# Minibinder variants against a Ramlibacter DNA-deoxyinosine glycosylase

Target, DNA-deoxyinosine glycosylase from Ramlibacter: MGRTDTSDAGESRSSRSFHSISRPDARVLVLGTLPGERSLACGEYYAHPQNRFWSIVGDVLGFDPLGPYEERVMQILDHRIALWDVCAAAERPGSLDTSIRTATVVSNDFSAFFAEHPEIVRVCFNGQQAAKLFLRLVRGSLPTELRCEWVTLPSTSPANAAIPFEEKRRVWAHALLNTSP

Starting binder: NLRSLLRNMEYYTKMYLKIVARLLRKALDGGDRRAARRARRMLRSFYRFLKAYARAIRRARRR

Computed backbone of the complex, before any changes:
């Protein structure tokens, strides 16, 4: 019997995040909390078909959100956007960000990341839980001279049904495109 | 960190080359003009990618 069979549904697993998607000249960093189960299985950011991330970002940046993943990634890089998650590892009993056991969180190394991406001027949190964990676990360890804007965006998760797509699109468009000094 | 920069550069270089090769085969095999245009766009993106890494490598070596 495999370790991941369906009879084991509901038991939490320790999950690890992916390497970032980034170019050294990134200007905007987008942070989720921890990849979902579908994303981990596919090795792709925001792979759940009901997650609005790719539809919103594809519309904002002018690419096909249903195109091959690698081409979508290249569009992200070409627009100087980096993708990552706050947690390098965490236990999550269930599928929701709010079920993450905070005591088990190992954050990604953001001090090293910002040193490698010195042109970042904005960090966008995809949802409030990402912002909350970053503030709690990471922000105090960052250099005080780090100058970037910290923005919480409406989550692209299907769990965030209260905010209409067009409103999410508008807020995301401003955050991703309006980075001039 | 120069080592981490070089690892990332290698990873994305392989991804860019895989995409370009696929698109060029489509353009050559079937005369697919959309694939040819996409390949050219991807090559321009790869040029910008290389420039970004060249700058980052120069910055890292000065430390």
């Amino acid at each position: 019997m495999g370790r991941t069979d369906t009879s084991d549904a509901g038991e939490s697993r320790s999950s690890r995040s992916f390497h970032s998607i980034s170019r050294p000249d990134a200007r905007v960093l987008v942070l989720g909390t921890l990849p979902g189960e579908r994303s981990l299985a596919c090795g792709e950011y925001y792979a759940h078909p009901q997650n609005r991330f790719w539809s919103i970002v594809g519309d904002v940046l002018g690419f096909d959100p249903l195109g091959p993943y690698e081409e979508r990634v290249m569009q992200i890089l070409d627009h100087r956007i980096a993708l990552w998650d706050v947690c390098a590892a965490a236990e999550r009993p269930g599928s929701l960000d709010t079920s993450i056991r905070t005591a088990t969180v190992v954050s990604n190394d953001f001090s090293a990341f910002f040193a490698e991406h010195p042109e970042i001027v904005r960090v966008c949190f995809n949802g409030q839980q990402a912002a909350k964990l970053f503030l709690r676990l990471v922000r105090g360890s960052l250099p005080t001279e780090l100058r970037c804007e910290w923005v919480t965006l409406p989550s692209t998760s299907p769990a965030n049904a209260a905010i209409p797509f067009e409103e999410k699109r508008r807020v995301w468009a401003h955050a991703l495109l309006n980075t001039s000094p | 960190n120069l080592r981490s920069l070089l690892r990332n550069m290698e990873y994305y270089t392989k991804m860019y080359l895989k995409i370009v090769a696929r698109l060029l085969r489509k353009a050559l095999d079937g005369g697919d003009r959309r694939a040819a245009r996409r390949a050219r766009r991807m090559l321009r993106s790869f040029y910008r990618f290389l420039k970004a890494y060249a700058r980052a490598i120069r910055r890292a070596r000065r430390r």

All structures and binding effects described here were computed, and none was measured.

## 1. F49E and Y53L

The binder swaps F49E and Y53L were predicted to weaken binding greatly relative to the parent, the best design so far. F49 had rested against target R23, and Y53 against target P24. The variant had no reliable docked structure, perhaps because this loop needed broad aromatic faces. The starting design remained the parent.

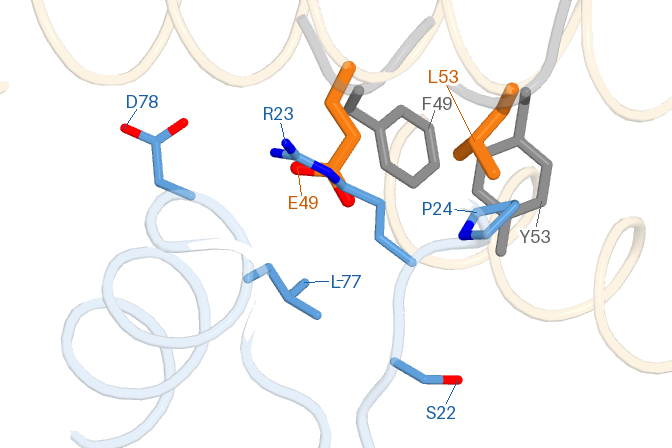
F49E and Y53L overlaid on the parent's pose near target R23 and P24, with old side chains gray, new ones orange and target residues blue. These views use one predicted model apiece and draw its polar contacts as dashes; a bond that most other predictions lack is treated as absent in the text.

## 2. R22M and M42E

With R22M and M42E, the binder was predicted to bind far more weakly, and both swaps were dropped. R22 had formed a salt bridge with target E71, while M42 lay against target M74. No dependable pose emerged. Removing a positive charge and adding a negative one probably suited this acidic helix poorly.

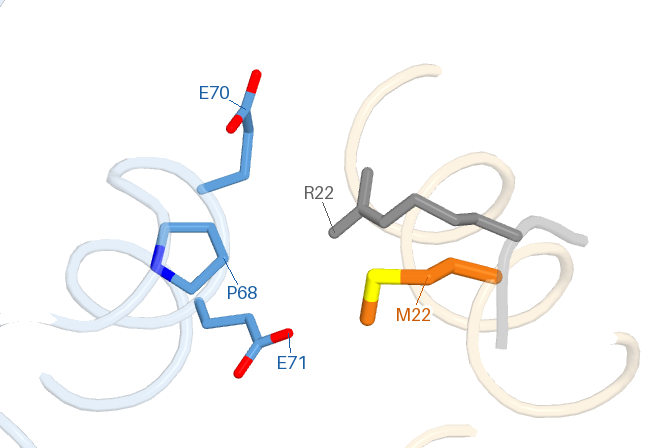
R22M with target P68, E70 and E71.

## 3. Y12H and Y16E

Y12H with Y16E was computed to be strongly unfavorable and was not kept. Y12 had hydrogen-bonded to the backbone of target S20 and S22 and touched target M74 and L77, and Y16 had also covered M74. The variant could not be placed with confidence; smaller, more polar side chains likely matched this nonpolar patch badly.

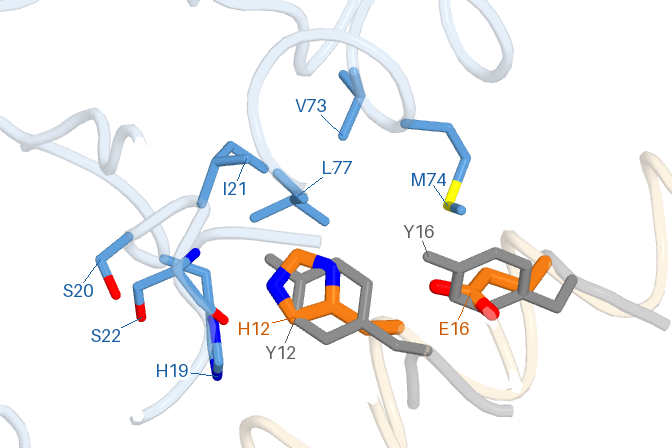
Y12H and Y16E with target S20, S22, M74 and L77.

## 4. R48A

R48A left predicted binding essentially unchanged, and the parent was retained. The arginine's salt bridge with target D78 disappeared, leaving an alanine that only grazed target R23. Binder Y11 also lost contact with target H19. The salt bridge therefore seemed dispensable.

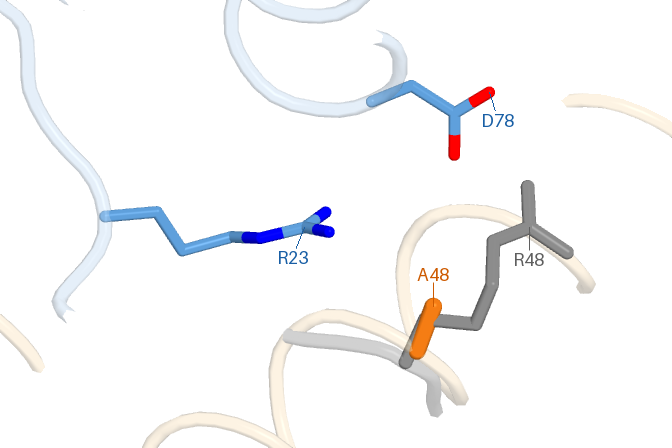
R48A with target R23 and D78.

## 5. S4D and Y53F

Together, S4D and Y53F were predicted to weaken binding, so neither was adopted. S4 had hydrogen-bonded to target E116, whereas D4 put a negative charge beside that glutamate. F53 still lay against target P24, but binder Y11 lost its contact with target H19. Charge repulsion was a plausible cause, although the missing tyrosine hydroxyl may also have mattered.

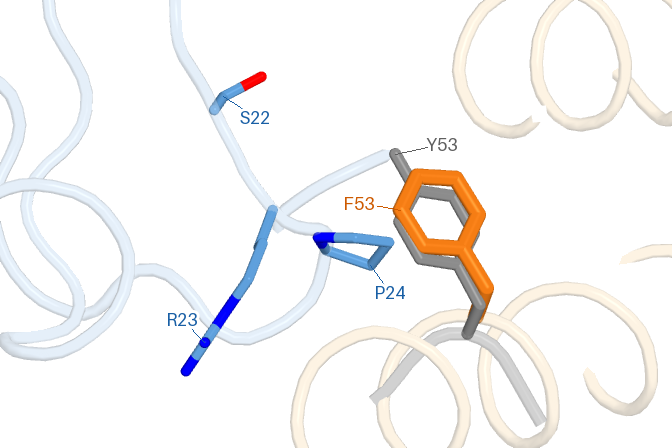
Y53F with target S22, R23 and P24.

## 6. Y12T and Y16D

The variant carrying Y12T and Y16D was predicted to bind much more weakly and was discarded. It gave no trustworthy pose. Threonine was probably too short to span from target S20 and S22 to M74 and L77 as Y12 had, and aspartate offered a charge where Y16 had covered M74.

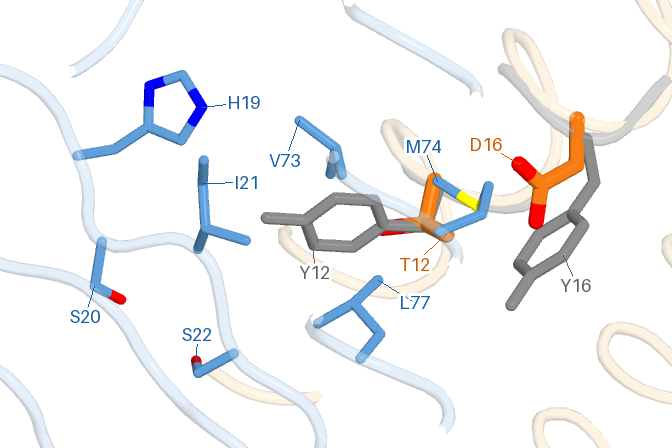
Y12T and Y16D overlaid on the parent's pose near target S20, S22, M74 and L77.

## 7. Y11A and A56R

Combining Y11A and A56R was computed to be highly unfavorable, and the parent stayed. Y11 had leaned on target H19, and A56 on target P24. The variant's placement was uncertain. Loss of the ring, crowding of the proline by arginine, or both could have been responsible.

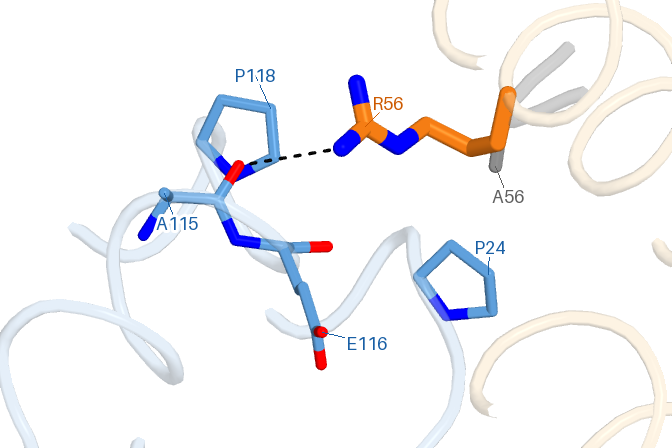
A56R with target P24, E116 and P118.

## 8. S4K and F49D

S4K and F49D were predicted to weaken binding sharply and were set aside. The parent's S4 hydrogen bond to target E116 and F49 contact with target R23 gave way to an unreliable pose. Both new charges were nominally complementary to those partners, which suggested that charge matching could not replace the original fit.

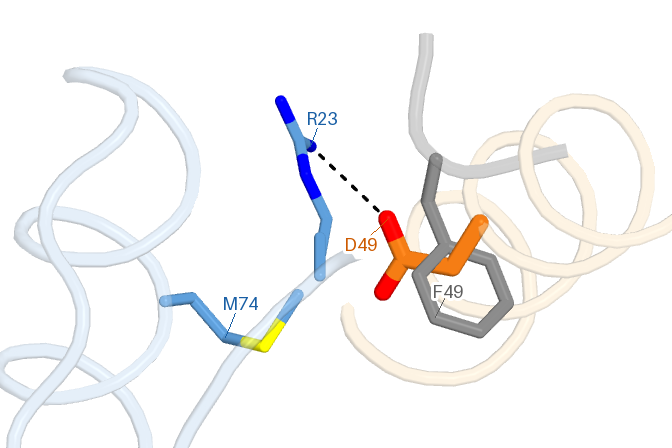
F49D with target R23 and M74.

## 9. K18R and R58E

With K18R and R58E, the binder was predicted to bind more tightly, and this variant became the parent. Neither position had held a steady target contact; afterward, R18 brushed target E70 and E58 still had none. Elsewhere, binder N8 gained hydrogen bonding to target S22, and binder Y12 settled against target I21. The swapped residues' own contacts did not explain the gain.

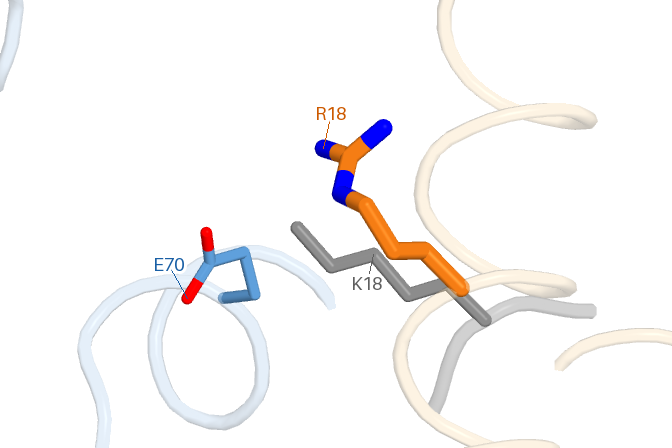
K18R with target E70.

## 10. Y16F and A56G

The pair Y16F and A56G was computed to be favorable and was carried forward. F16 kept the contact with target M74, while G56 retained little of alanine's contact with target P24. Binder F49 reached target L77, and binder Y53 gained a hydrogen bond to the backbone of target S22. In exchange, binder Y12 left L77 and binder M15 left M74. The helices may have seated better, but neither swap could be credited alone.

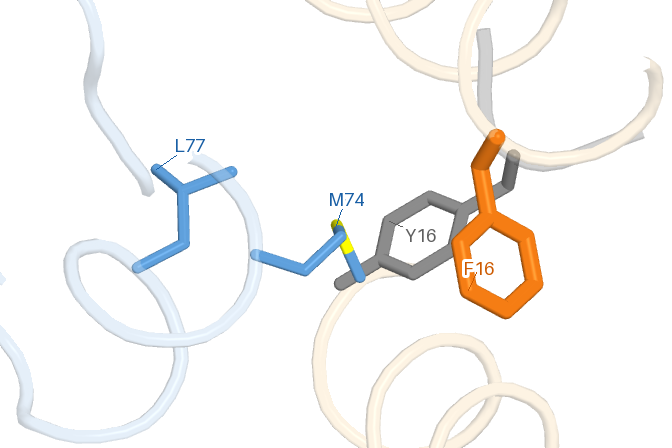
Y16F with target M74 and L77.

## 11. L5F and I19T

L5F with I19T was predicted to weaken binding severely, and both were rejected. L5 had rested on target E116, and I19 had fitted against target P68, E70 and E71. No convincing pose remained. Phenylalanine may have been too bulky, or threonine too small and polar to cover the proline and the glutamates' carbon chains.

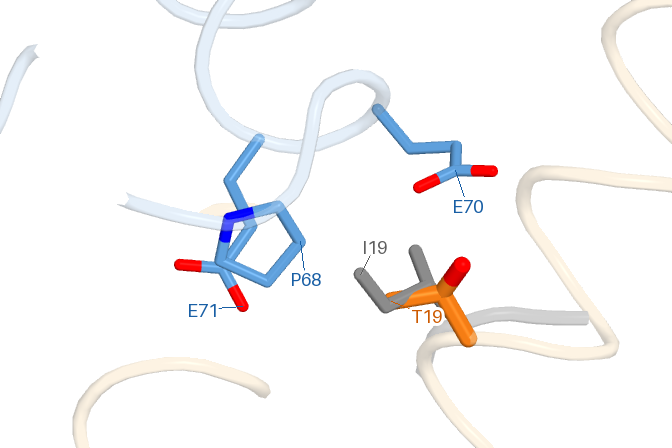
I19T overlaid on the parent's pose near target P68, E70 and E71.

## 12. S45A

S45A was computed to be roughly neutral and was not taken forward. Serine's hydrogen bond to target D78 was replaced by alanine's contact with target M74. Binder N8 gained a hydrogen bond to the backbone of target S20, and binder R48 no longer sat near the like charge of target R23. These changes may have offset one another.

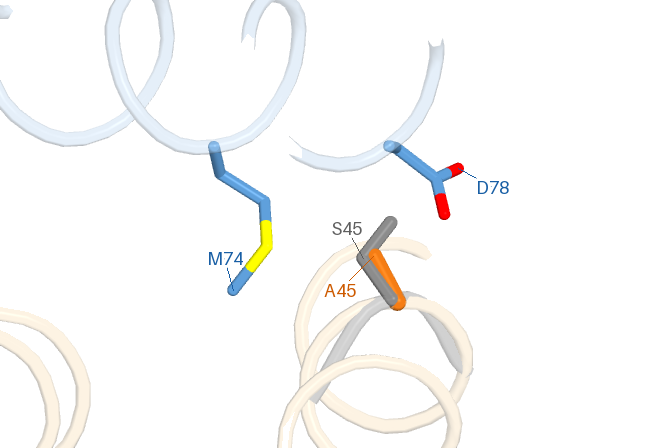
S45A with target M74 and D78.

## 13. R18Q

Predicted binding was about the same with R18Q, so R18 stayed. Glutamine lost arginine's marginal contact with target E70, and binder M15 lost contact with target V73. A positive charge at position 18 apparently contributed little.

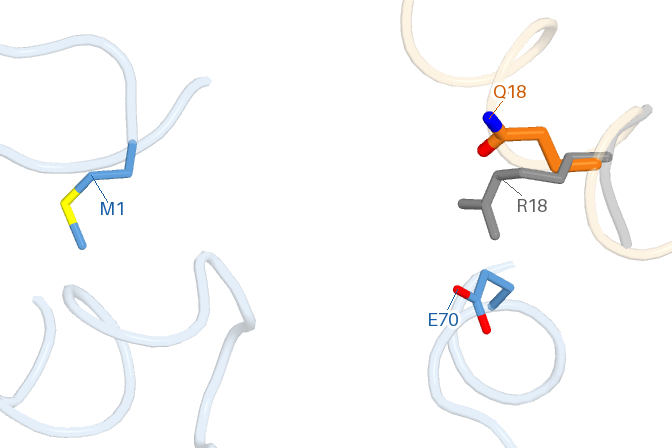
R18Q with target M1 and E70.

## 14. N1T

N1T made no appreciable difference to predicted binding, and the parent was kept. Both residues hydrogen-bonded to target E116 through their own backbone, which likely explained why the side chain mattered little.

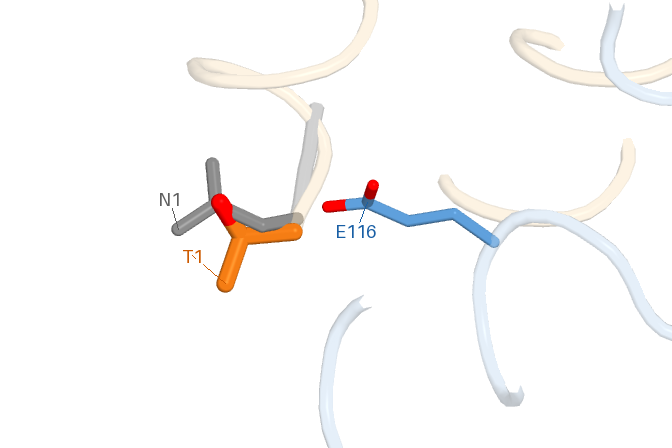
N1T with target E116.

## 15. L23Y

L23Y was predicted to strengthen binding and was adopted. Leucine had scarcely reached target E71, whereas tyrosine lay against it and formed a hydrogen bond, although binder M15 lost contact with target V73. The longer, hydroxyl-tipped side chain probably suited a glutamate by engaging both its carbon chain and its carboxylate.

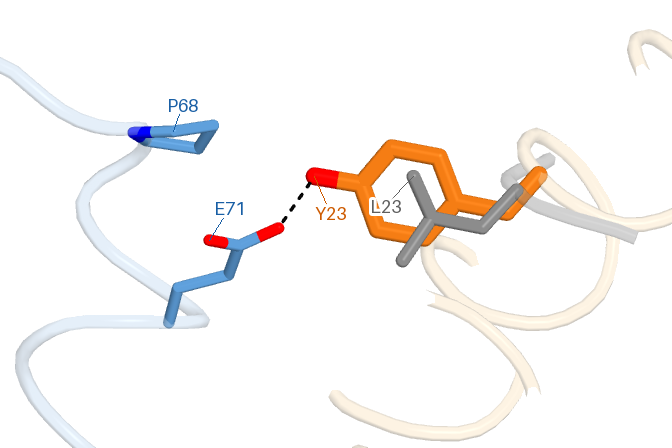
L23Y with target P68 and E71.

## Final design and what the predictions favor

The best design carried Y16F, K18R, L23Y, A56G and R58E. It had a confidently modelled interface and was predicted to bind far more tightly than the starting binder.

Final binder: NLRSLLRNMEYYTKMFLRIVARYLRKALDGGDRRAARRARRMLRSFYRFLKAYARGIERARRR

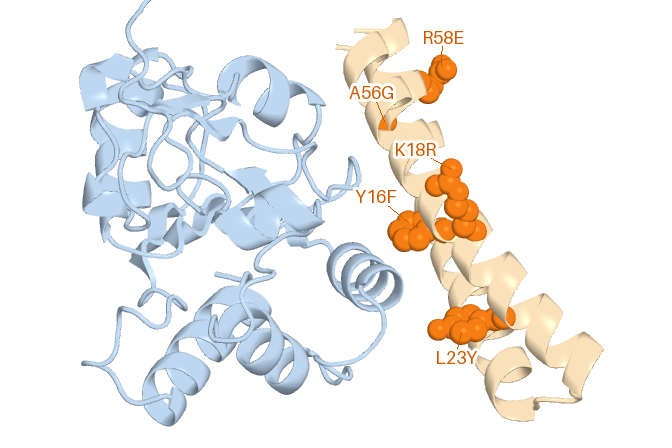
The final complex, with the target pale blue, the binder pale orange and side chains that differ from the start as orange spheres.

The predictions favored aromatic and nonpolar coverage of target V73, M74 and L77 and the H19–P24 loop. Binder Y12, F16, M42, F49 and Y53 supplied this core, flanked by Y11, M15 and I19, with the two core tyrosines also hydrogen-bonding to the loop backbone. Target E71 was well served by tyrosine at binder position 23, alongside a salt bridge from binder R38. Near target E116, the favored design kept binder S4 and L5, and position 56 stayed small beside target P24.

Binder positions 1, 18, 45 and 48 each tolerated the single swap tested. The predictions argued against acidic residues at binder positions 4, 16, 42 and 49, and against shrinking Y11, Y12, I19 or Y53, although those warnings all came from paired swaps whose individual effects remained unresolved.